Scientist: How does an antibody grip a surface where greasy side chains sit among amides, histidines and charges? It has to cover the nonpolar parts without leaving polar groups buried and unpaired. That is the problem on this DUF1330 domain-containing protein from Gammaproteobacteria.

The target sequence is: MKCYAIGEINFSDHHWVNDYLKNVTPLVENLGGIYLARTPSVELLEGEGGAPQTVVLIQFPSKEVAMKFYHSDEYESYKKARKDGSHGRFMLVDGHDVALDQI

The starting antibody Fv is: VH: EVQLVESGGGVVQPGRSLRLSCAASGFTFSKALMHWVRQAPGKGLEWVAVIQFDNSNKYYADSVKGRFTISRDNSKSTLYLQMNNLRAEDTAVYYCARTEYDDSDGSSYYAYGLDYWGQGTLVTVSS VL: QSVLTQPPSVSAAPGQKVTISCSGSSSEIEINYVSWYQQLPGTAPKLLIYDDNKRPSGIPDRFSGSKSGTSATLGITGLQTGDEADYYCGTTNFLVAVTVFGGGTKLTVL

Predicted complex (target, then binder):
């Protein structure tokens, strides 16, 4: 069952971004992850607090693979750099429509 | 035609402040990213700051962070640079420049580089 | 200071061709968009090349750009005396639009 990672990123510092993009993209892709979105083009249609400056949407083959990426030793230093240089939520969502289970 | 016209340069003493303006015309200002770039006499280009579509997303070179503030007024098609605590090293011609936002080729917001530049305004910081 | 390295000067005769290199880290050159700027004496810079190898409207095809690994190259063929200028490479990050310039290259047309 597919799993989606949703990242909302508000940058407090820009110096980590080049190295992160260079090194994290292949970590995701080598595990079978697919970037569906990675863009500053975010329009807030409703809600408070403003749109995040960047949204990342990654499709992983499974939740287990997404967790393997997130907790991997190879990602750890980049994860720390992102958390030190930005704010926002990073969430995993199961690719499952639970409403269809009722029918 | 795209036009960018800087103003507000002059001679100031170290430690003082100065505010630069850049009047834009010939394009939809609110859909462009705006930059300040400076060039000290006889030196190369130094990127100073960028502001995205509104006043919430701004980035600065380390040499000016904490002293300079980039801002924009989309209703007036005007870009600003507030320069505080000026130093001799800030002596330069200051250019405003734009990056056009256009995804008509389906790929990149920022691929266009700095496609239009003003003619610059000179800031001299000396005693 | 600059993370992008250019030769300080190059020269060639009218009608010849020249290349100007721009080298940096892969986190700067490979992942970011490369652009090139011409600055004629006493004038503002002008965009020559964007998105590594694309020309804006009005730039003749004797100006070309390429990128390979950690290096970008500006090529100028059919040199004219009016090409005598300073040339800068620049990189722009595609998420935050932070820009870095090379140190510049002075082209002398003999």
């Amino acid at each position: 069952m597919k799993c989606y990672a949703i990242g909302e990123i508000n940058f407090s510092d820009h110096h980590w971004v080049n190295d992160y993009l260079k090194n994290v993209t292949p970590l995701v892709e080598n595990l079978g992850g697919i970037y569906l979105a990675r863009t500053p083009s975010v329009e807030l249609l409703e809600g408070e607090g403003g749109a995040p400056q960047t949204v990342v949407l990654i499709q992983f083959p499974s939740k287990e693979v997404a967790m393997k990426f997130y907790h991997s030793d190879e990602y750890e230093s980049y994860k720390k750099a992102r958390k030190d240089g930005s704010h926002g939520r990073f969430m995993l969502v199961d690719g499952h429509d639970v409403a269809l289970d009722q029918i | 035609e795209v036009q960018l016209v800087e103003s507000g340069g002059g001679v100031v003493q170290p430690g003082r402040s100065l505010r630069l303006s850049c009047a834009a015309s010939g394009f939809t200002f609110s859909k462009a990213l705006m930059h300040w770039v400076r060039q000290a006499p006889g030196k190369g280009l130094e990127w100073v700051a960028v502001i995205q579509f509104d006043n919430s997303n701004k980035y600065y070179a380390d040499s000016v962070k904490g002293r300079f503030t980039i801002s924009r007024d989309n209703s007036k098609s005007t870009l600003y640079l507030q320069m505080n605590n000026l130093r001799a090293e800030d002596t330069a011609v200051y250019y405003c420049a734009r990056t056009e936002y256009d995804d008509s080729d389906g790929s990149s917001y920022y691929a266009y580089g700095l496609d239009y530049w003003g003619q610059g305004t000179l800031v001299t910081v000396s005693s | 200071q600059s993370v992008l390295t250019q030769p300080p000067s190059v020269s060639a005769a009218p009608g010849q061709k020249v290349t100007i290199s721009c080298s940096g880290s892969s986190s700067e050159i490979e992942i970011n968009y490369v652009s090139w700027y011409q600055q004629l004496p006493g004038t503002a810079p002008k965009l020559l090349i964007y998105d590594d190898n694309k020309r804006p409207s009005g730039i003749p095809d004797r100006f070309s750009g390429s990128k390979s690994g950690t290096s970008a190259t500006l090529g100028i063929t059919g040199l004219q005396t009016g090409d005598e200028a300073d040339y800068y490479c620049g990189t722009t990050n595609f998420l935050v639009a932070v820009t870095v310039f090379g140190g510049g290259t002075k082209l002398t047309v003999l």

Colleague: Every structure and binding change here is a computational prediction, not an observation. Residues are numbered sequentially along each chain, not by an antibody scheme.

Scientist: With the start as our working design, what's the binding verdict on heavy-chain N57->F with light-chain E30->R?

Colleague: Unfavorable: predicted binding is much weaker. Heavy-chain N57 in CDR-H2 rests against target Q53, and light-chain E30 in CDR-L1 forms a salt bridge with target K22. Arginine would put like charges together, a plausible cost, though the bulky phenylalanine may also matter. The variant has no reliable pose, so its new contacts are unknown.

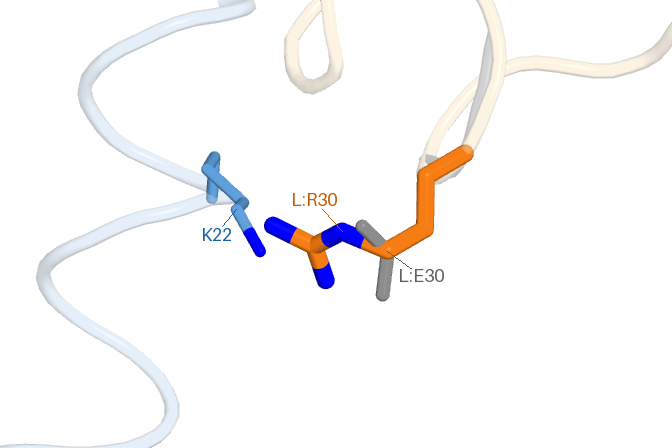
Light-chain E30->R is overlaid on the earlier pose near target K22, with the old side chain gray, the new one orange and the target blue. Dashes in these pictures mark polar contacts in a single prediction; a bond that most other predictions lack is treated as absent in the text.

Scientist: Does heavy-chain Y101->T with light-chain L95->Q make the association less stable?

Colleague: Yes, it is predicted to be less stable. Heavy-chain Y101 in CDR-H3 only grazes target S41, whereas light-chain L95 in CDR-L3 nestles among target L21, R38, T39 and T54. The new arrangement is uncertain, but a polar amide probably suits that partly greasy patch less well than leucine.

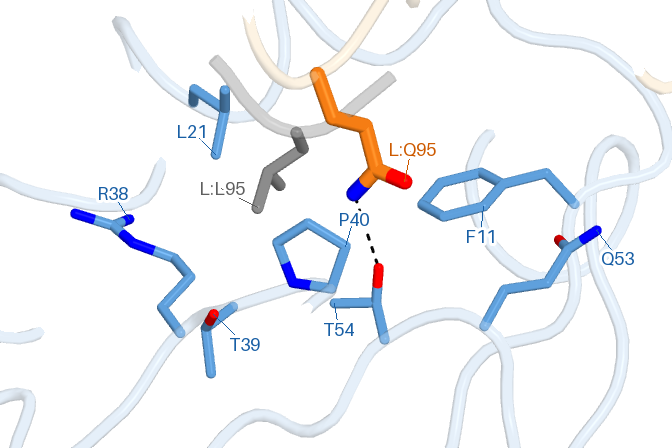
Light-chain L95->Q is shown with target F11, L21, R38, T39 and T54.

Scientist: How do light-chain S27->K and L95->P alter recognition of the target?

Colleague: Predicted recognition worsens sharply. Light-chain S27 in CDR-L1 lies against target N18, D19 and K22, hydrogen-bonding to D19. With no dependable pose, I can only infer that lysine may be repelled by target K22, while proline may bend CDR-L3 and give up leucine's packing.

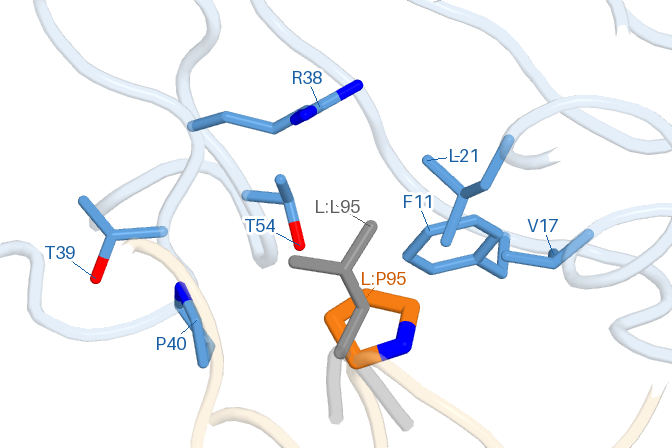
Light-chain L95->P is shown with target L21, R38, T39 and T54.

Scientist: What's the verdict on heavy-chain T99->S with light-chain N93->P?

Colleague: Unfavorable: much weaker binding is expected. Heavy-chain T99 in CDR-H3 has no lasting target contact, but light-chain N93 in CDR-L3 hydrogen-bonds to target N18. Proline's side chain cannot make that bond, and it restricts the backbone. Either effect could contribute, though the new geometry is unresolved.

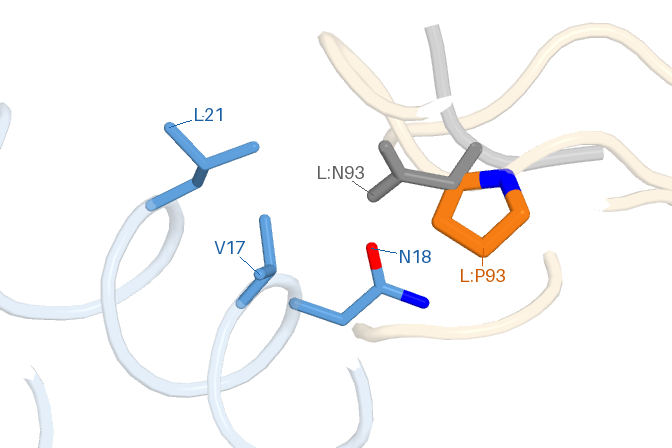
Light-chain N93->P is shown with target V17, N18 and L21.

Scientist: Do heavy-chain A32->S and Y101->E destabilise the association?

Colleague: Yes, the modelled association is far less stable. Heavy-chain A32 in CDR-H1 makes no consistent contact, and Y101 merely brushes target S41. Those contacts don't explain so large a loss, and the variant can't be placed reliably.

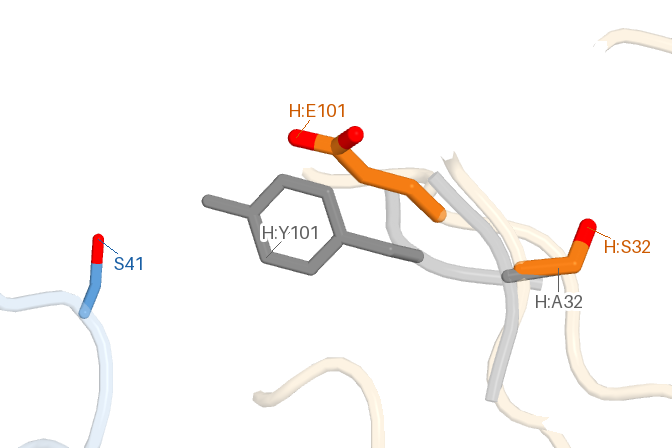
Heavy-chain Y101->E and A32->S are overlaid on the earlier pose with target S41.

Scientist: What do light-chain L95->I and V98->T do to recognition?

Colleague: It worsens greatly in the prediction. Both sit in CDR-L3, with L95 in the patch around target L21 and V98 against target H14. Isoleucine stays hydrophobic but branches closer to the backbone, while threonine swaps a valine methyl for a hydroxyl. Losing nonpolar contact with the histidine ring might hurt, but no trustworthy pose emerges, and this pair doesn't separate the effects.

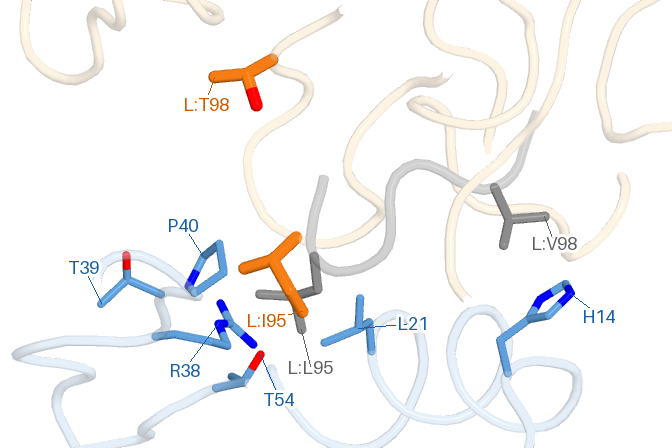
Light-chain L95->I and V98->T are shown with target H14, L21, R38 and T54.

Scientist: What's the binding verdict on heavy-chain Y110->L with light-chain I31->L?

Colleague: Unfavorable: computed binding is far weaker. Heavy-chain Y110 in CDR-H3 leans on target P40, and light-chain I31 in CDR-L1 fits against target N18, L21 and K22 on a helix. Where the leucines settle is unclear. Since both are hydrophobic, shape or aromatic character probably matters at one position at least.

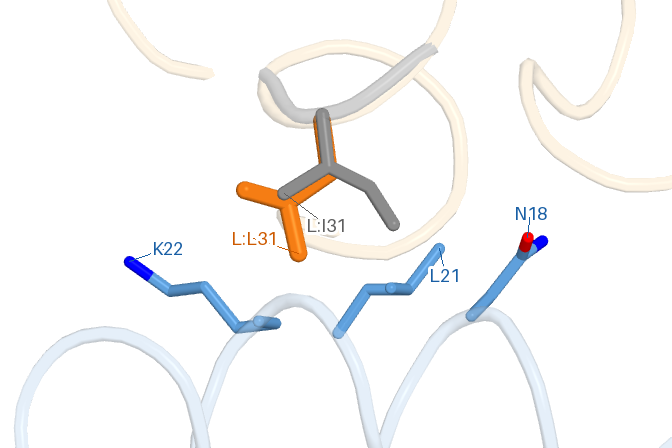
Light-chain I31->L is overlaid on the earlier pose with target N18, L21 and K22.

Scientist: Do light-chain S26->N and I31->M make the complex less stable?

Colleague: Yes, predicted stability falls steeply. Light-chain S26 in CDR-L1 only just reaches target K22, while I31 has that broader contact with the helix. Flexible methionine may fit there less snugly than a branched isoleucine, but without a credible pose I can't exclude the asparagine as the cause.

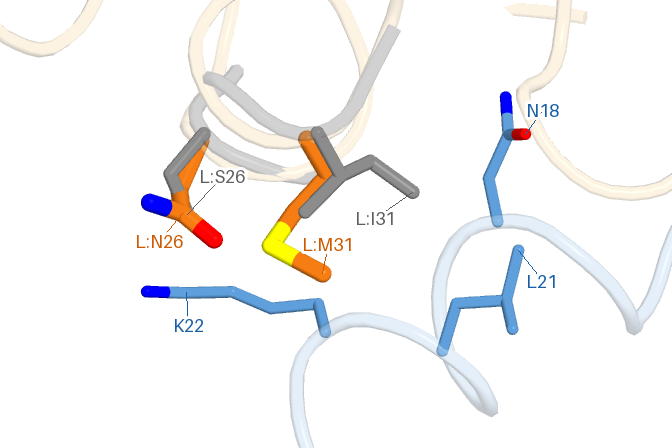
Light-chain I31->M and S26->N are overlaid on the earlier pose with target N18, L21 and K22.

Scientist: How do light-chain E30->P and N32->F change recognition?

Colleague: Modelled recognition worsens. In CDR-L1, E30 pairs with target K22 and N32 hydrogen-bonds to target N18. The replacements can't be located with confidence, but neither side chain can supply those polar interactions, which may account for the decline.

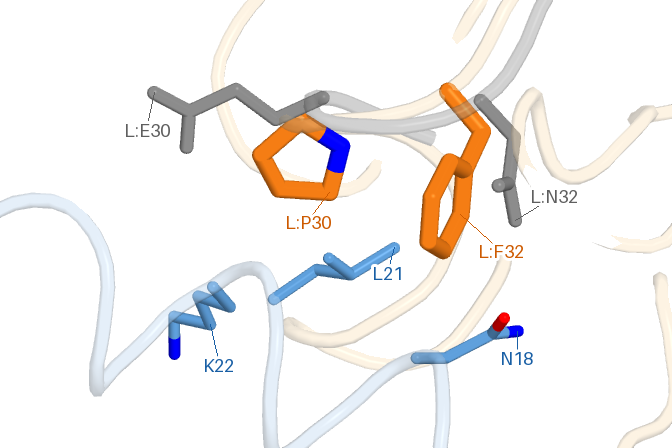
Light-chain N32->F and E30->P are shown with target N18, L21 and K22.

Scientist: What's the verdict on light-chain E30->W and V96->G?

Colleague: Unfavorable: binding is predicted to weaken greatly. Tryptophan lacks the charge that pairs with target K22, and glycine removes the CDR-L3 side chain that meets target F11. Both are plausible costs, although the resulting contacts are unknown.

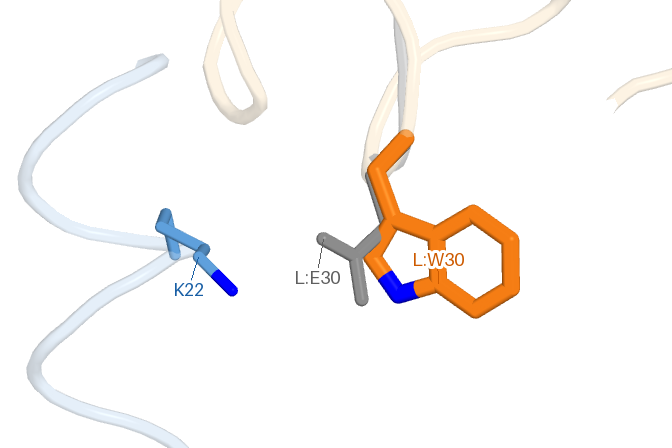
Light-chain E30->W is overlaid on the earlier pose with target K22.

Scientist: Does heavy-chain Y109->Q with light-chain L95->D loosen the association?

Colleague: Yes, it is computed to be much less stable. Heavy-chain Y109 in CDR-H3 covers target P40 and S41 and hydrogen-bonds to the serine. Glutamine gives up that ring, and aspartate at light-chain 95 would bring a charge beside target L21, where shedding water is probably costly. No firm pose backs either explanation.

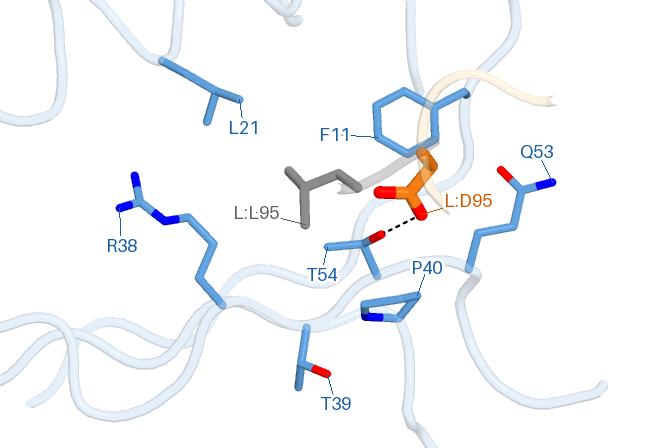
Light-chain L95->D is shown with target F11, L21, R38, T39 and T54.

Scientist: How does heavy-chain Y109->M with light-chain N93->S affect recognition?

Colleague: It becomes far worse in the model. Methionine has neither the ring nor the hydroxyl that tyrosine offers target P40 and S41, and serine may be too short to reach target N18. That is inference from the old contacts, since the new ones are undetermined.

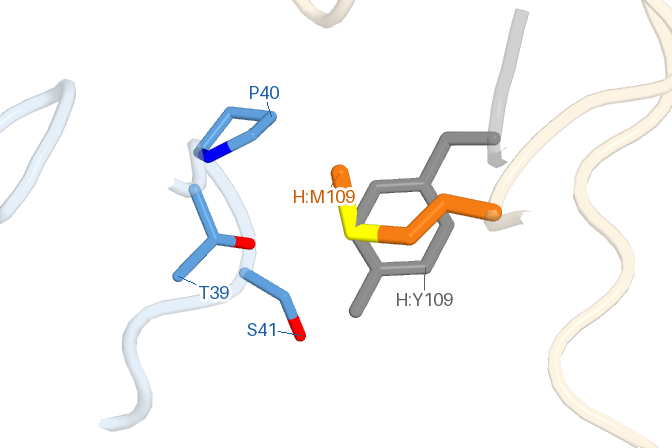
Heavy-chain Y109->M is overlaid on the earlier pose with target T39, P40 and S41.

Scientist: What's the binding verdict on heavy-chain A111->L with light-chain T92->I?

Colleague: Unfavorable: expected binding is much weaker. Neither original residue, in CDR-H3 and CDR-L3 respectively, touches the target consistently, and the variant has no convincing pose. Contacts don't explain this, though added bulk might disturb the loops.

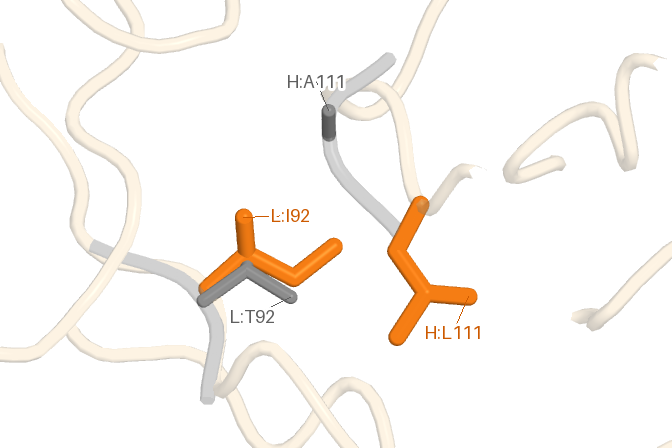
Heavy-chain A111->L and light-chain T92->I are overlaid on the earlier pose, with no target residue close enough to draw.

Scientist: Does heavy-chain Y59->Q with light-chain S27->N make the association less stable?

Colleague: No, it is predicted to become far more stable, and both mutations enter the working design. In CDR-H2, heavy-chain Y59 lies against target F11 and H14, while glutamine keeps only the H14 contact. Light-chain N27 retains the hydrogen bond to target D19, sits against N18 and K22, and adds a backbone hydrogen bond to N18. That bond may anchor CDR-L1 better, and the slimmer glutamine may ease crowding, but neither mutation can take the credit alone.

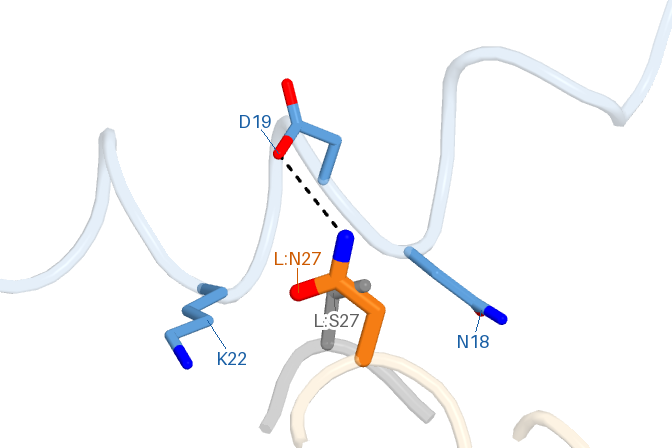
Light-chain S27->N is shown with target N18, D19 and K22.

Scientist: How do light-chain N32->Q and A97->P alter recognition from there?

Colleague: Predicted recognition worsens severely. In the working design, light-chain N32 only skims target N18, and A97 in CDR-L3 has no persistent contact. Proline might distort the loop that presents light-chain L95 and V96, but the old contacts say little and the new ones are uncertain.

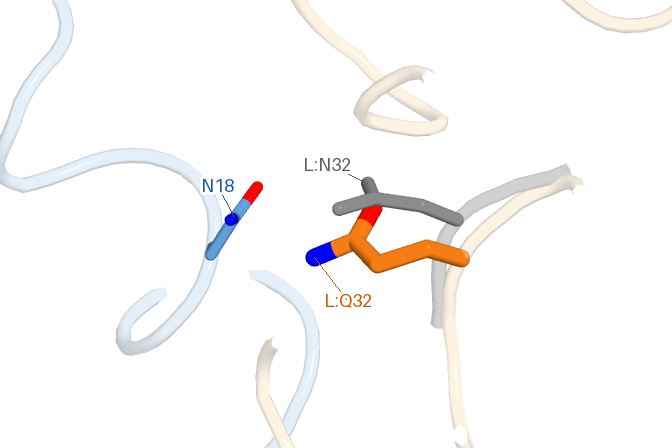
Light-chain N32->Q is overlaid on the earlier pose with target N18.

Scientist: What's the verdict on heavy-chain F53->D and Q59->Y?

Colleague: Unfavorable: modelled binding is far weaker. In the working design, heavy-chain F53 in CDR-H2 rests on target P40, and Q59 on target H14. Aspartate is probably a poor partner for proline's nonpolar ring. No reliable pose results, and because the mutations come together, this doesn't isolate the effect of restoring tyrosine.

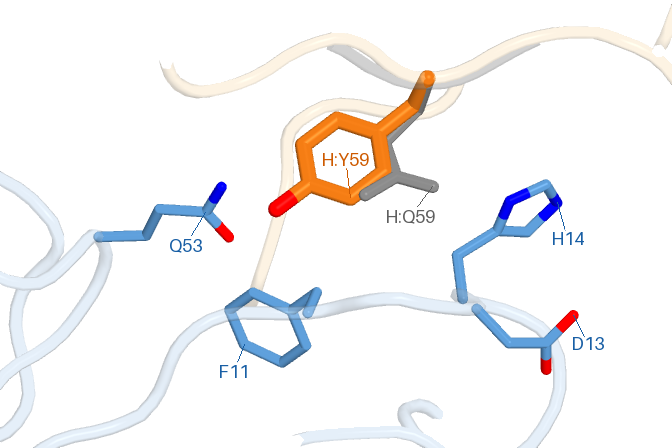
Heavy-chain Q59->Y is overlaid on the earlier pose with target F11, D13, H14 and Q53.

Scientist: Do light-chain F94->N and L95->I make the association less stable?

Colleague: No, predicted stability improves, and both join the working design. Light-chain F94 in CDR-L3 contacts target L21, whereas asparagine just brushes target P40. Light-chain I95 keeps target L21, R38 and T54 but trades T39 for F11, and light-chain V96 gains contact with target V17. The loop seems to settle more fully onto the hydrophobic patch. Light-chain L95->I fares badly alongside V98->T in the starting design, so its value may depend on its neighbours.

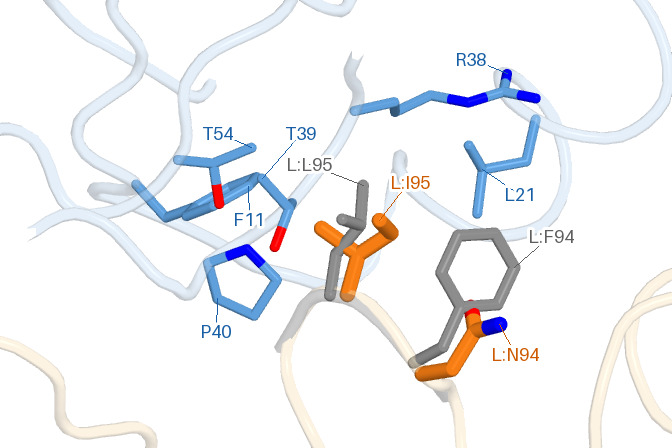
Light-chain L95->I and F94->N are shown with target F11, L21, R38, T39, P40 and T54.

Scientist: Which design is best overall?

Colleague: The one carrying heavy-chain Y59->Q and light-chain S27->N, F94->N and L95->I. It is predicted to bind far better than the start, with moderate confidence in its interface.

Its sequence is: VH: EVQLVESGGGVVQPGRSLRLSCAASGFTFSKALMHWVRQAPGKGLEWVAVIQFDNSNKQYADSVKGRFTISRDNSKSTLYLQMNNLRAEDTAVYYCARTEYDDSDGSSYYAYGLDYWGQGTLVTVSS VL: QSVLTQPPSVSAAPGQKVTISCSGSSNEIEINYVSWYQQLPGTAPKLLIYDDNKRPSGIPDRFSGSKSGTSATLGITGLQTGDEADYYCGTTNNIVAVTVFGGGTKLTVL

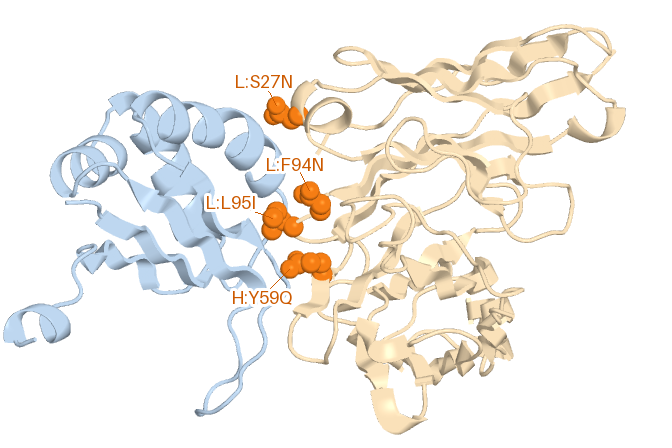
The whole final complex shows the target in pale blue and the binder in pale orange, with side chains that differ from the start as orange spheres.

Scientist: So what does this target want from a binder?

Colleague: The predictions favor branched hydrophobic side chains on the light chain: I95 against target F11, L21, R38 and T54, V96 against target F11 and V17, I31 along the helix at target L21, and V98 on target H14. Around them, they favor matched polar groups. Light-chain E28 and N93 hydrogen-bond to target N18, light-chain N27 bonds to target D19, and light-chain S26 and the acidic E30 engage target K22.

On the heavy chain, aromatic F53 covers target P40 and S41, polar S56 and N57 hold target Q53, and Q59 meets target H14. Heavy-chain framework residues Y60, D62 and K65 add hydrogen bonds to target H14, H15 and S12. Heavy-chain Y109 and Y110 are no longer among the main contacts, although variants replacing them in the starting design fare poorly.

The predictions argue against a polar or charged residue at light-chain 95, losing the acid at light-chain 30, reshaping light-chain I31, and putting proline into the light-chain contact loops. Every variant changes a pair of residues, so these preferences are inferences about combinations, and even a conservative mutation needs judging together with its neighbours.